Designing a nanobody against a DUF4351 domain-containing protein

The target is a DUF4351 domain-containing protein from Cyanobacteriota, possibly just one domain of it: MTPAVVKPSSWLTTGIRVEKVNNLNLFKFTDELGLRMQELLDKKKADSLTPEEAAQLEAIGELDVIFSYINAIIASQA

The starting binder is a nanobody (VHH): QVQLVESGGGLVQAGGSLRLSCAASGSLSRIREMGWYRQAPGKQRELVAAIFEGVGIVYADSVKGRFTLSRDNAKNTVYLQMNSLKPEDTAVYYCNVKDYEDYWGQGTQVTVSS

The two are predicted to dock like this:
Amino acid sequence: MTPAVVKPSSWLTTGIRVEKVNNLNLFKFTDELGLRMQELLDKKKADSLTPEEAAQLEAIGELDVIFSYINAIIASQA
Amino acid sequence: QVQLVESGGGLVQAGGSLRLSCAASGSLSRIREMGWYRQAPGKQRELVAAIFEGVGIVYADSVKGRFTLSRDNAKNTVYLQMNSLKPEDTAVYYCNVKDYEDYWGQGTQVTVSS
């Protein structure tokens, strides 16, 4: 079975929200994506990730870095 | 599990320099972000500088040209060189490291006297 390719863009419509923090509009995970990420992290700690789950976690992690970078640019100008 | 060792804070005269370091150790996967935030009394915690894996470095506008962030990947250590320090830079400086989870240091005090 070939592992599915999971891209960060897979969550653009359902995984992203904007939250106002200290008068800045910052990008955050939705509650649903946040819970999914935590579920995958728990499995990683238990050494029980499947290859498909590992690919999902990597994609979510890449999305998280993108958010952090954009948020840092926003914050740097405040 | 994960430990952050911060060093380099202290008291310095305006115009002086300090170098902060933060070494990350423990059960870390792949470090995706490392940097420094600061918080002065009565103020909100703010970004100072951060390195994003495969992307680059972001500096707060208030520190550009005076502070330099660098990283030693072999030691999982980030350094903040702070030059031309001003009293406005007085704050507790917090190391931040992220693999998939956020880790924060205990904070180190930087005090810049006029």
């Amino acid at each position: 079975m070939t592992p599915a390719v999971v891209k960060p863009s897979s969550w653009l419509t359902t995984g992203i929200r904007v939250e106002k923090v200290n008068n800045l509009n910052l990008f955050k995970f939705t509650d649903e994506l946040g819970l999914r990420m935590q579920e995958l992290l728990d499995k990683k700690k238990a050494d029980s990730l499947t290859p498909e789950e590992a690919a999902q976690l990597e994609a979510i992690g890449e999305l998280d870095v993108i958010f952090s970078y954009i948020n840092a640019i926003i914050a740097s100008q405040a | 599990q994960v430990q952050l060792v911060e060093s380099g804070g202290g008291l310095v005269q305006a115009g002086g320099s300090l170098r902060l370091s933060c070494a990350a150790s423990g059960s870390l996967s792949r470090i995706r972000e490392m940097g420094w935030y600061r918080q002065a009394p009565g103020k909100q915690r703010e970004l100072v500088a951060a390195i994003f894996e495969g992307v680059g470095i972001v500096y707060a506008d208030s520190v550009k040209g005076r502070f330099t962030l660098s990283r030693d990947n072999a030691k999982n250590t980030v350094y903040l060189q702070m030059n031309s320090l001003k009293p406005e830079d007085t704050a507790v400086y917090y190391c931040n490291v992220k693999d998939y989870e956020d880790y924060w240091g205990q904070g180190t005090q930087v005090t810049v006297s006029s």

The site is mostly helical. It runs from target M37, L41 and L57, flanked by K44 and K45, past acidic E58, E62 and D64, to a largely nonpolar stretch around V65, Y69 and A72. Numbering is sequential along each chain, not by an antibody scheme.

Every structure and binding outcome here is computed rather than measured. Each variant makes replacements in the incumbent, the best binder so far, and is judged against it.

1. Q: Binder R32 forms a salt bridge with target E58 and touches G61 and V65, while binder F52 rests on target S68, Y69 and A72. What do R32M and F52K do? A: Predicted affinity decreases sharply, and no reliable pose emerges. Putting a charge on a mostly nonpolar patch is a plausible cause, though neither replacement is tested alone.

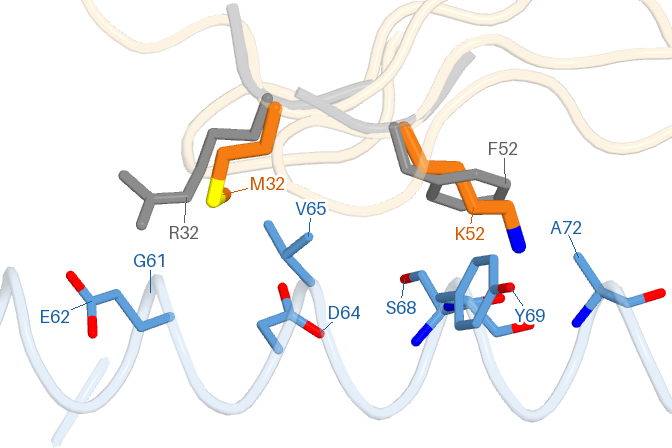
R32M and F52K, overlaid on the earlier pose near target G61, V65 and Y69, with old side chains gray, new ones orange and target residues blue. Throughout, dashed lines are the polar contacts of just the one model drawn; some don't hold up in repeat predictions, and the text doesn't count them.

2. Q: Binder Y100 lies against target M37, L41, L57 and G61 and hydrogen-bonds to E58. How does Y100D fare alongside F52Y, over target Y69? A: The pair is expected to reduce affinity. The binder's placement is uncertain, but a short, charged aspartate probably cannot cover the hydrophobic surface as the ring does.

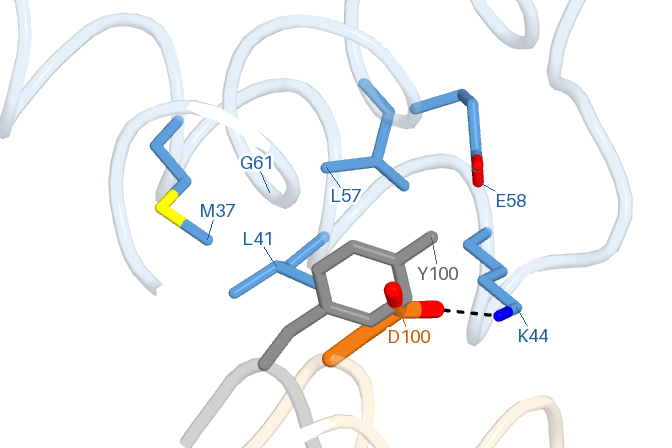
Y100D beside target M37, L41 and L57.

3. Q: Binder F52 and V55 both touch target Y69. What happens with F52Y and V55F? A: Predicted affinity increases, and this variant becomes the incumbent. Y52 keeps the old ring's contacts and adds target V65, while F55 reaches target I66 as well as Y69. Together they likely bury more of the helix's nonpolar face. The result also points to Y100D as the problem in variant 2.

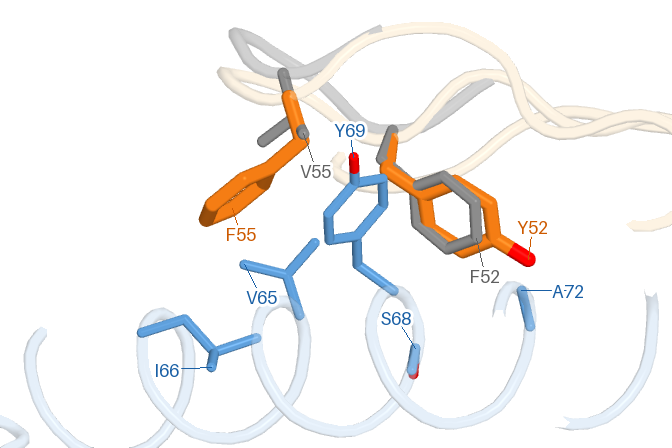
F52Y and V55F with target V65, I66 and Y69.

4. Q: Binder R32 pairs with target E58, and Y100 covers the patch around target L41. Binder E53 and Y59 only graze target V65 and S76, respectively. What follows from R32H, E53M, Y59Q and Y100K? A: The set is predicted to be severely damaging. No dependable pose is available to explain it, although lysine seems a poor match for the hydrophobic patch.

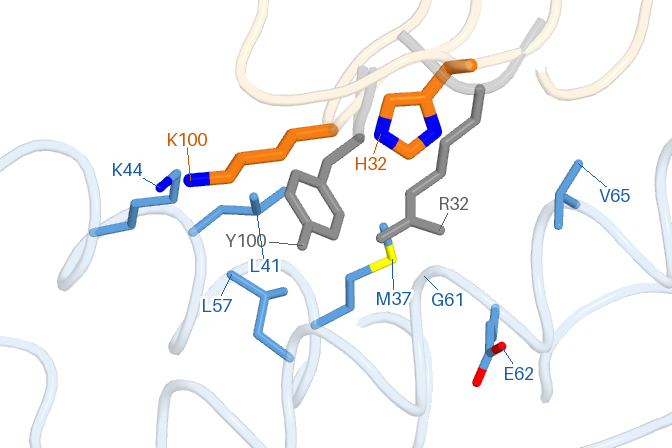
Y100K and R32H, overlaid on the earlier pose near target L41, L57 and V65.

5. Q: Binder E53 skims target V65, and Y100 hydrogen-bonds to target E58. How do E53D and Y100F compare? A: They are predicted to be tolerated, with no clear gain, so the incumbent stays. D53 remains peripheral. F100 loses the hydrogen bond but still covers target M37, L41, L57 and G61, suggesting that the ring matters more than its hydroxyl.

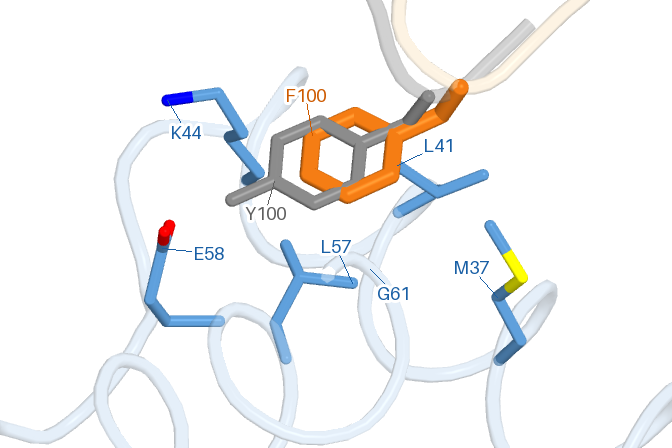
Y100F among target M37, L41, L57 and E58.

6. Q: Binder E33 touches target V65 and hydrogen-bonds to S68, while binder Y52 spans target V65, S68, Y69 and A72. What about E33Q and Y52V? A: Predicted affinity decreases steeply. Q33 keeps the hydrogen bond but leaves target V65, and V52 reaches only target Y69. Valine is probably too short to stand in for a ring, though E33Q may contribute.

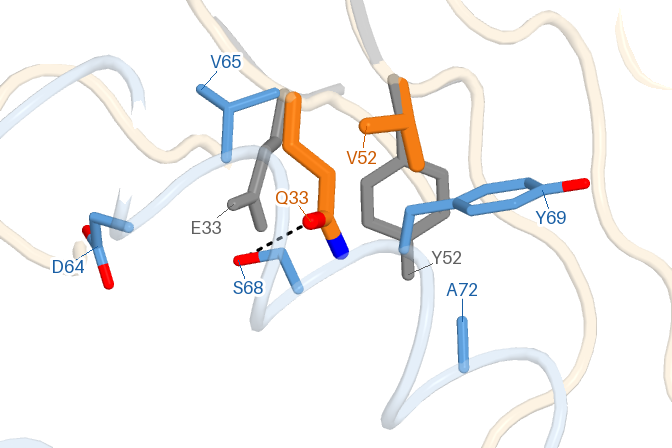
Y52V and E33Q facing target V65, S68, Y69 and A72.

7. Q: Binder R32 holds its salt bridge to target E58, and F55 sits on target I66 and Y69. What comes of R32Y and F55L? A: Predicted affinity is essentially unchanged, and neither is kept. Y32 lies along target G61, E62 and V65, and L55 covers target V65, I66 and Y69. Binder R30 gains a salt bridge to target E62. These contacts may offset the loss of R32's bridge and of hydrogen bonds from binder E33 and Y100.

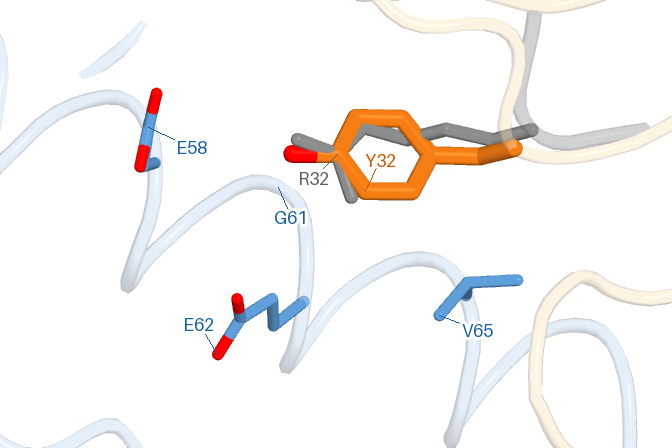
R32Y near target E58, G61, E62 and V65.

8. Q: Binder E33, Y52 and F55 line the target helix from V65 to A72, and binder V58 meets target Y69, A72 and I73. What is the effect of E33Y, Y52V, F55M and V58L? A: The combination is expected to reduce affinity greatly, and its pose is unresolved. It shares Y52V with variant 6, which makes the missing ring a suspect without clearing the other replacements.

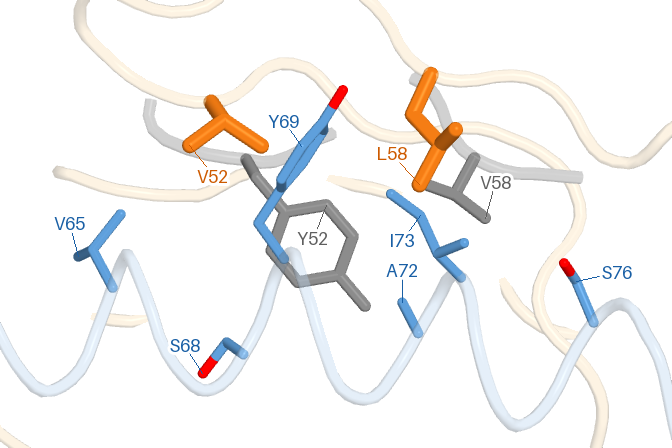
V58L and Y52V beside target Y69, A72 and I73.

9. Q: Binder S29 just brushes target K44, and Y100 covers target M37, L41, L57 and G61. Where do S29E and Y100N lead? A: Predicted affinity decreases. E29 forms a salt bridge with target K44, but N100 retains only target L41 and L57. The new charge pair apparently cannot make up for the reduced hydrophobic coverage.

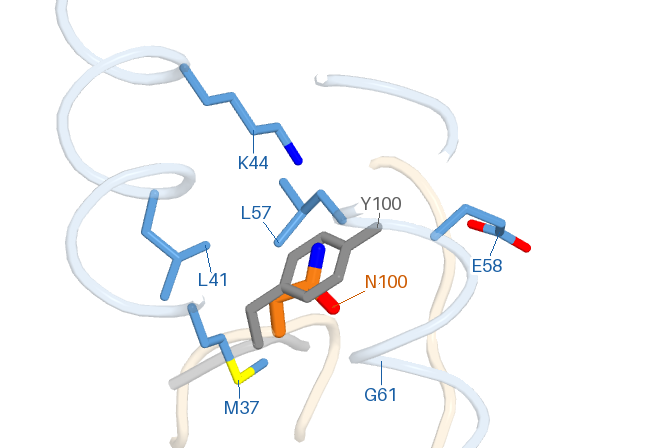
Y100N with target M37, L41, L57 and G61.

10. Q: Binder R32 and E101 form salt bridges with target E58 and K45, respectively. Binder Y59 grazes target S76, and Y100 occupies the patch around target L41. How do R32G, Y59S, Y100D and E101Y fare? A: They are predicted to be highly damaging. D100 pairs with target K44 and Y101 meets target L41, but G32 and S59 hardly reach the target. Both original bridges vanish, as does the one from binder R30 to target E58. Lost packing and lost charge pairs probably add up.

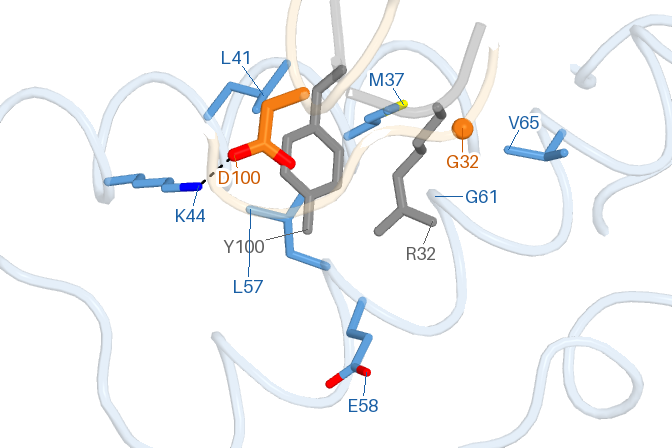
Y100D and R32G near target L41, K44, E58 and V65.

11. Q: Binder S29 sits near target K44, R32 pairs with target E58, E33 bonds to target S68, and Y100 covers target M37, L41 and L57. What do S29D, R32N, E33Y and Y100H bring? A: This variant is expected to reduce affinity. D29 bridges to target K44 and Y33 rests on target S68, but N32 keeps only target V65, and H100 only target L41. Smaller, polar side chains at 32 and 100 likely leave too much uncovered.

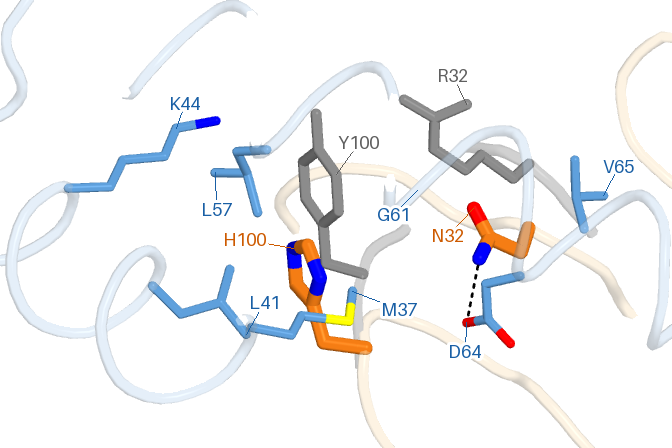
Y100H and R32N beside target L41, L57, G61 and V65.

12. Q: Binder Y52 lies over target Y69 and its neighbors, and Y100 over the patch around target L41. What happens with Y52W and Y100S? A: Predicted affinity decreases markedly, with no trustworthy pose. Serine removes the ring at 100, which could suffice to explain the loss, so tryptophan's fit at 52 remains unknown.

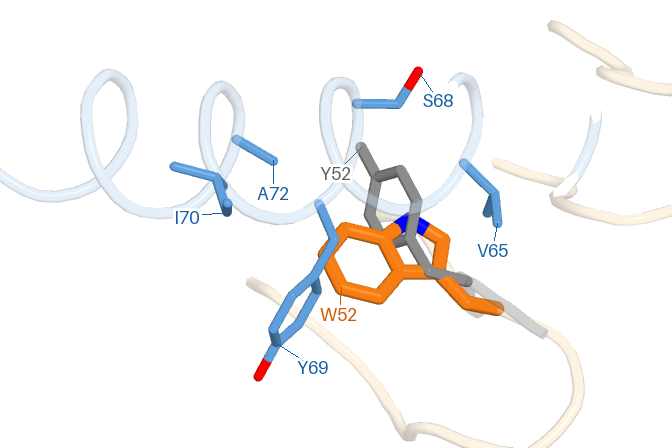
Y52W, overlaid on the earlier pose near target S68, Y69 and A72.

13. Q: Binder Y52 and F55 share target Y69, with F55 also touching target I66. How does the design respond to Y52I and F55I? A: The pair is predicted to be very damaging, and the binder cannot be placed with confidence. Isoleucine is hydrophobic but branches near the backbone, so shape and reach seem to matter here too.

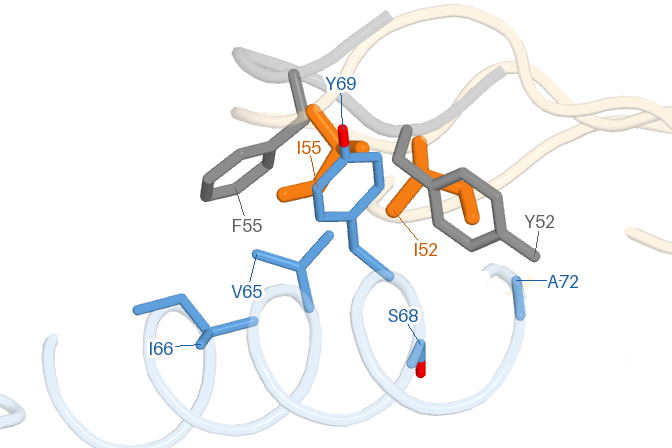
Y52I and F55I, overlaid on the earlier pose near target I66, Y69 and A72.

14. Q: Binder S29 scarcely meets target K44, while R32 pairs with target E58 and touches G61 and V65. What results from S29F and R32M? A: They are expected to enhance affinity, and both enter the incumbent. F29 lies against target L41, K44 and K45, and M32 keeps target G61 and V65. Binder R30 gains a salt bridge to target E62 and a hydrogen bond to the E58 backbone. Lysine's long carbon chain can support a ring, and these gains plausibly outweigh losing R32's bridge and the hydrogen bonds from binder E33 and Y100.

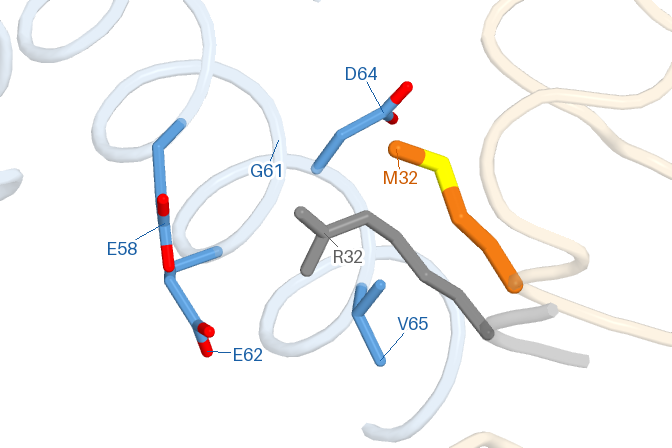
R32M among target E58, G61, E62 and V65.

15. Q: Binder F29 touches target L41, K44 and K45, and Y52 covers target S68, Y69 and A72. Binder E33 now lacks a steady partner, and Y59 skims target S76. What about F29Y, E33Y, Y52F and Y59T? A: The set is predicted to be advantageous and is carried forward. Y29 keeps both target lysines, Y33 settles on target S68, F52 preserves its predecessor's contacts, and T59 stays marginal. Binder M32 adds target D64, while K98 loses its hydrogen bond to target S68. Trading an idle charge at 33 for packing may help, but no replacement is isolated.

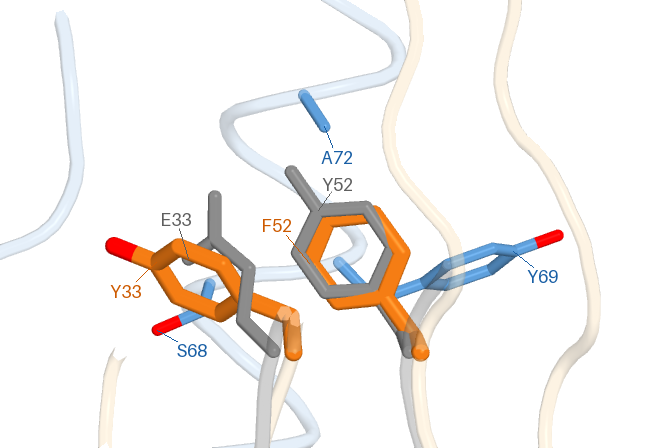
Y52F and E33Y facing target S68, Y69 and A72.

16. Q: Binder F52 spans target S68, Y69 and A72, and K98 forms a salt bridge with target D64. What do F52I and K98N do? A: Predicted affinity decreases, so the incumbent stands. I52 touches only target Y69, and N98 hardly reaches target D64. The bridges from binder R30 to target E58 and binder E101 to target K45 also disappear. Reduced coverage and weaker charge pairing probably both contribute.

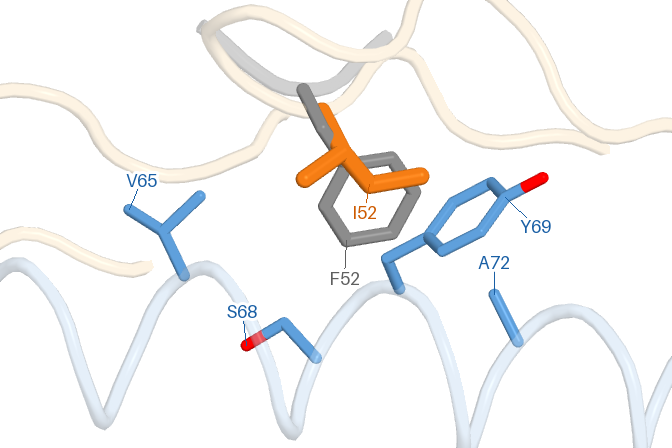
F52I beside target S68, Y69 and A72.

The best design is variant 15, whose modelled interface is confident and whose predicted affinity is far above the start's. It carries S29Y, R32M, E33Y, V55F and Y59T, with position 52 back at phenylalanine.

Its sequence is: QVQLVESGGGLVQAGGSLRLSCAASGSLYRIMYMGWYRQAPGKQRELVAAIFEGFGIVTADSVKGRFTLSRDNAKNTVYLQMNSLKPEDTAVYYCNVKDYEDYWGQGTQVTVSS

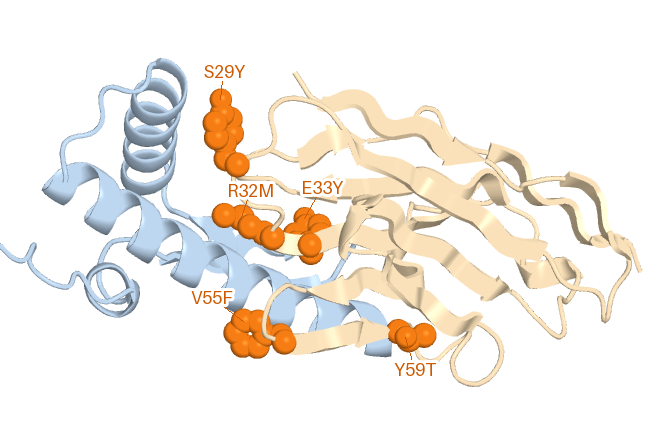
The final complex, with the target pale blue, the binder pale orange and side chains that differ from the start as orange spheres.

Against this target, the predictions favor phenylalanine or tyrosine at binder position 52, over target S68, Y69 and A72, and at 100, over target M37, L41, L57 and G61. Around these they favor a ring at 29 against target K44 and K45, and phenylalanine or leucine at 55 against target I66 and Y69. Position 32 seems to need enough bulk to cover target G61 and V65, with charge optional, and tyrosine at 33 is compatible with target S68.

The best model also keeps salt bridges from binder R30 to target E58 and E62, K98 to target D64, and E101 to target K45, plus nonpolar contacts from binder L47 and V58 around target A72. Since replacements always come in groups, individual roles are inferred. The clearest things to avoid are valine, isoleucine or lysine at 52 and smaller polar or charged residues at 100, as every variant carrying one has lower predicted affinity.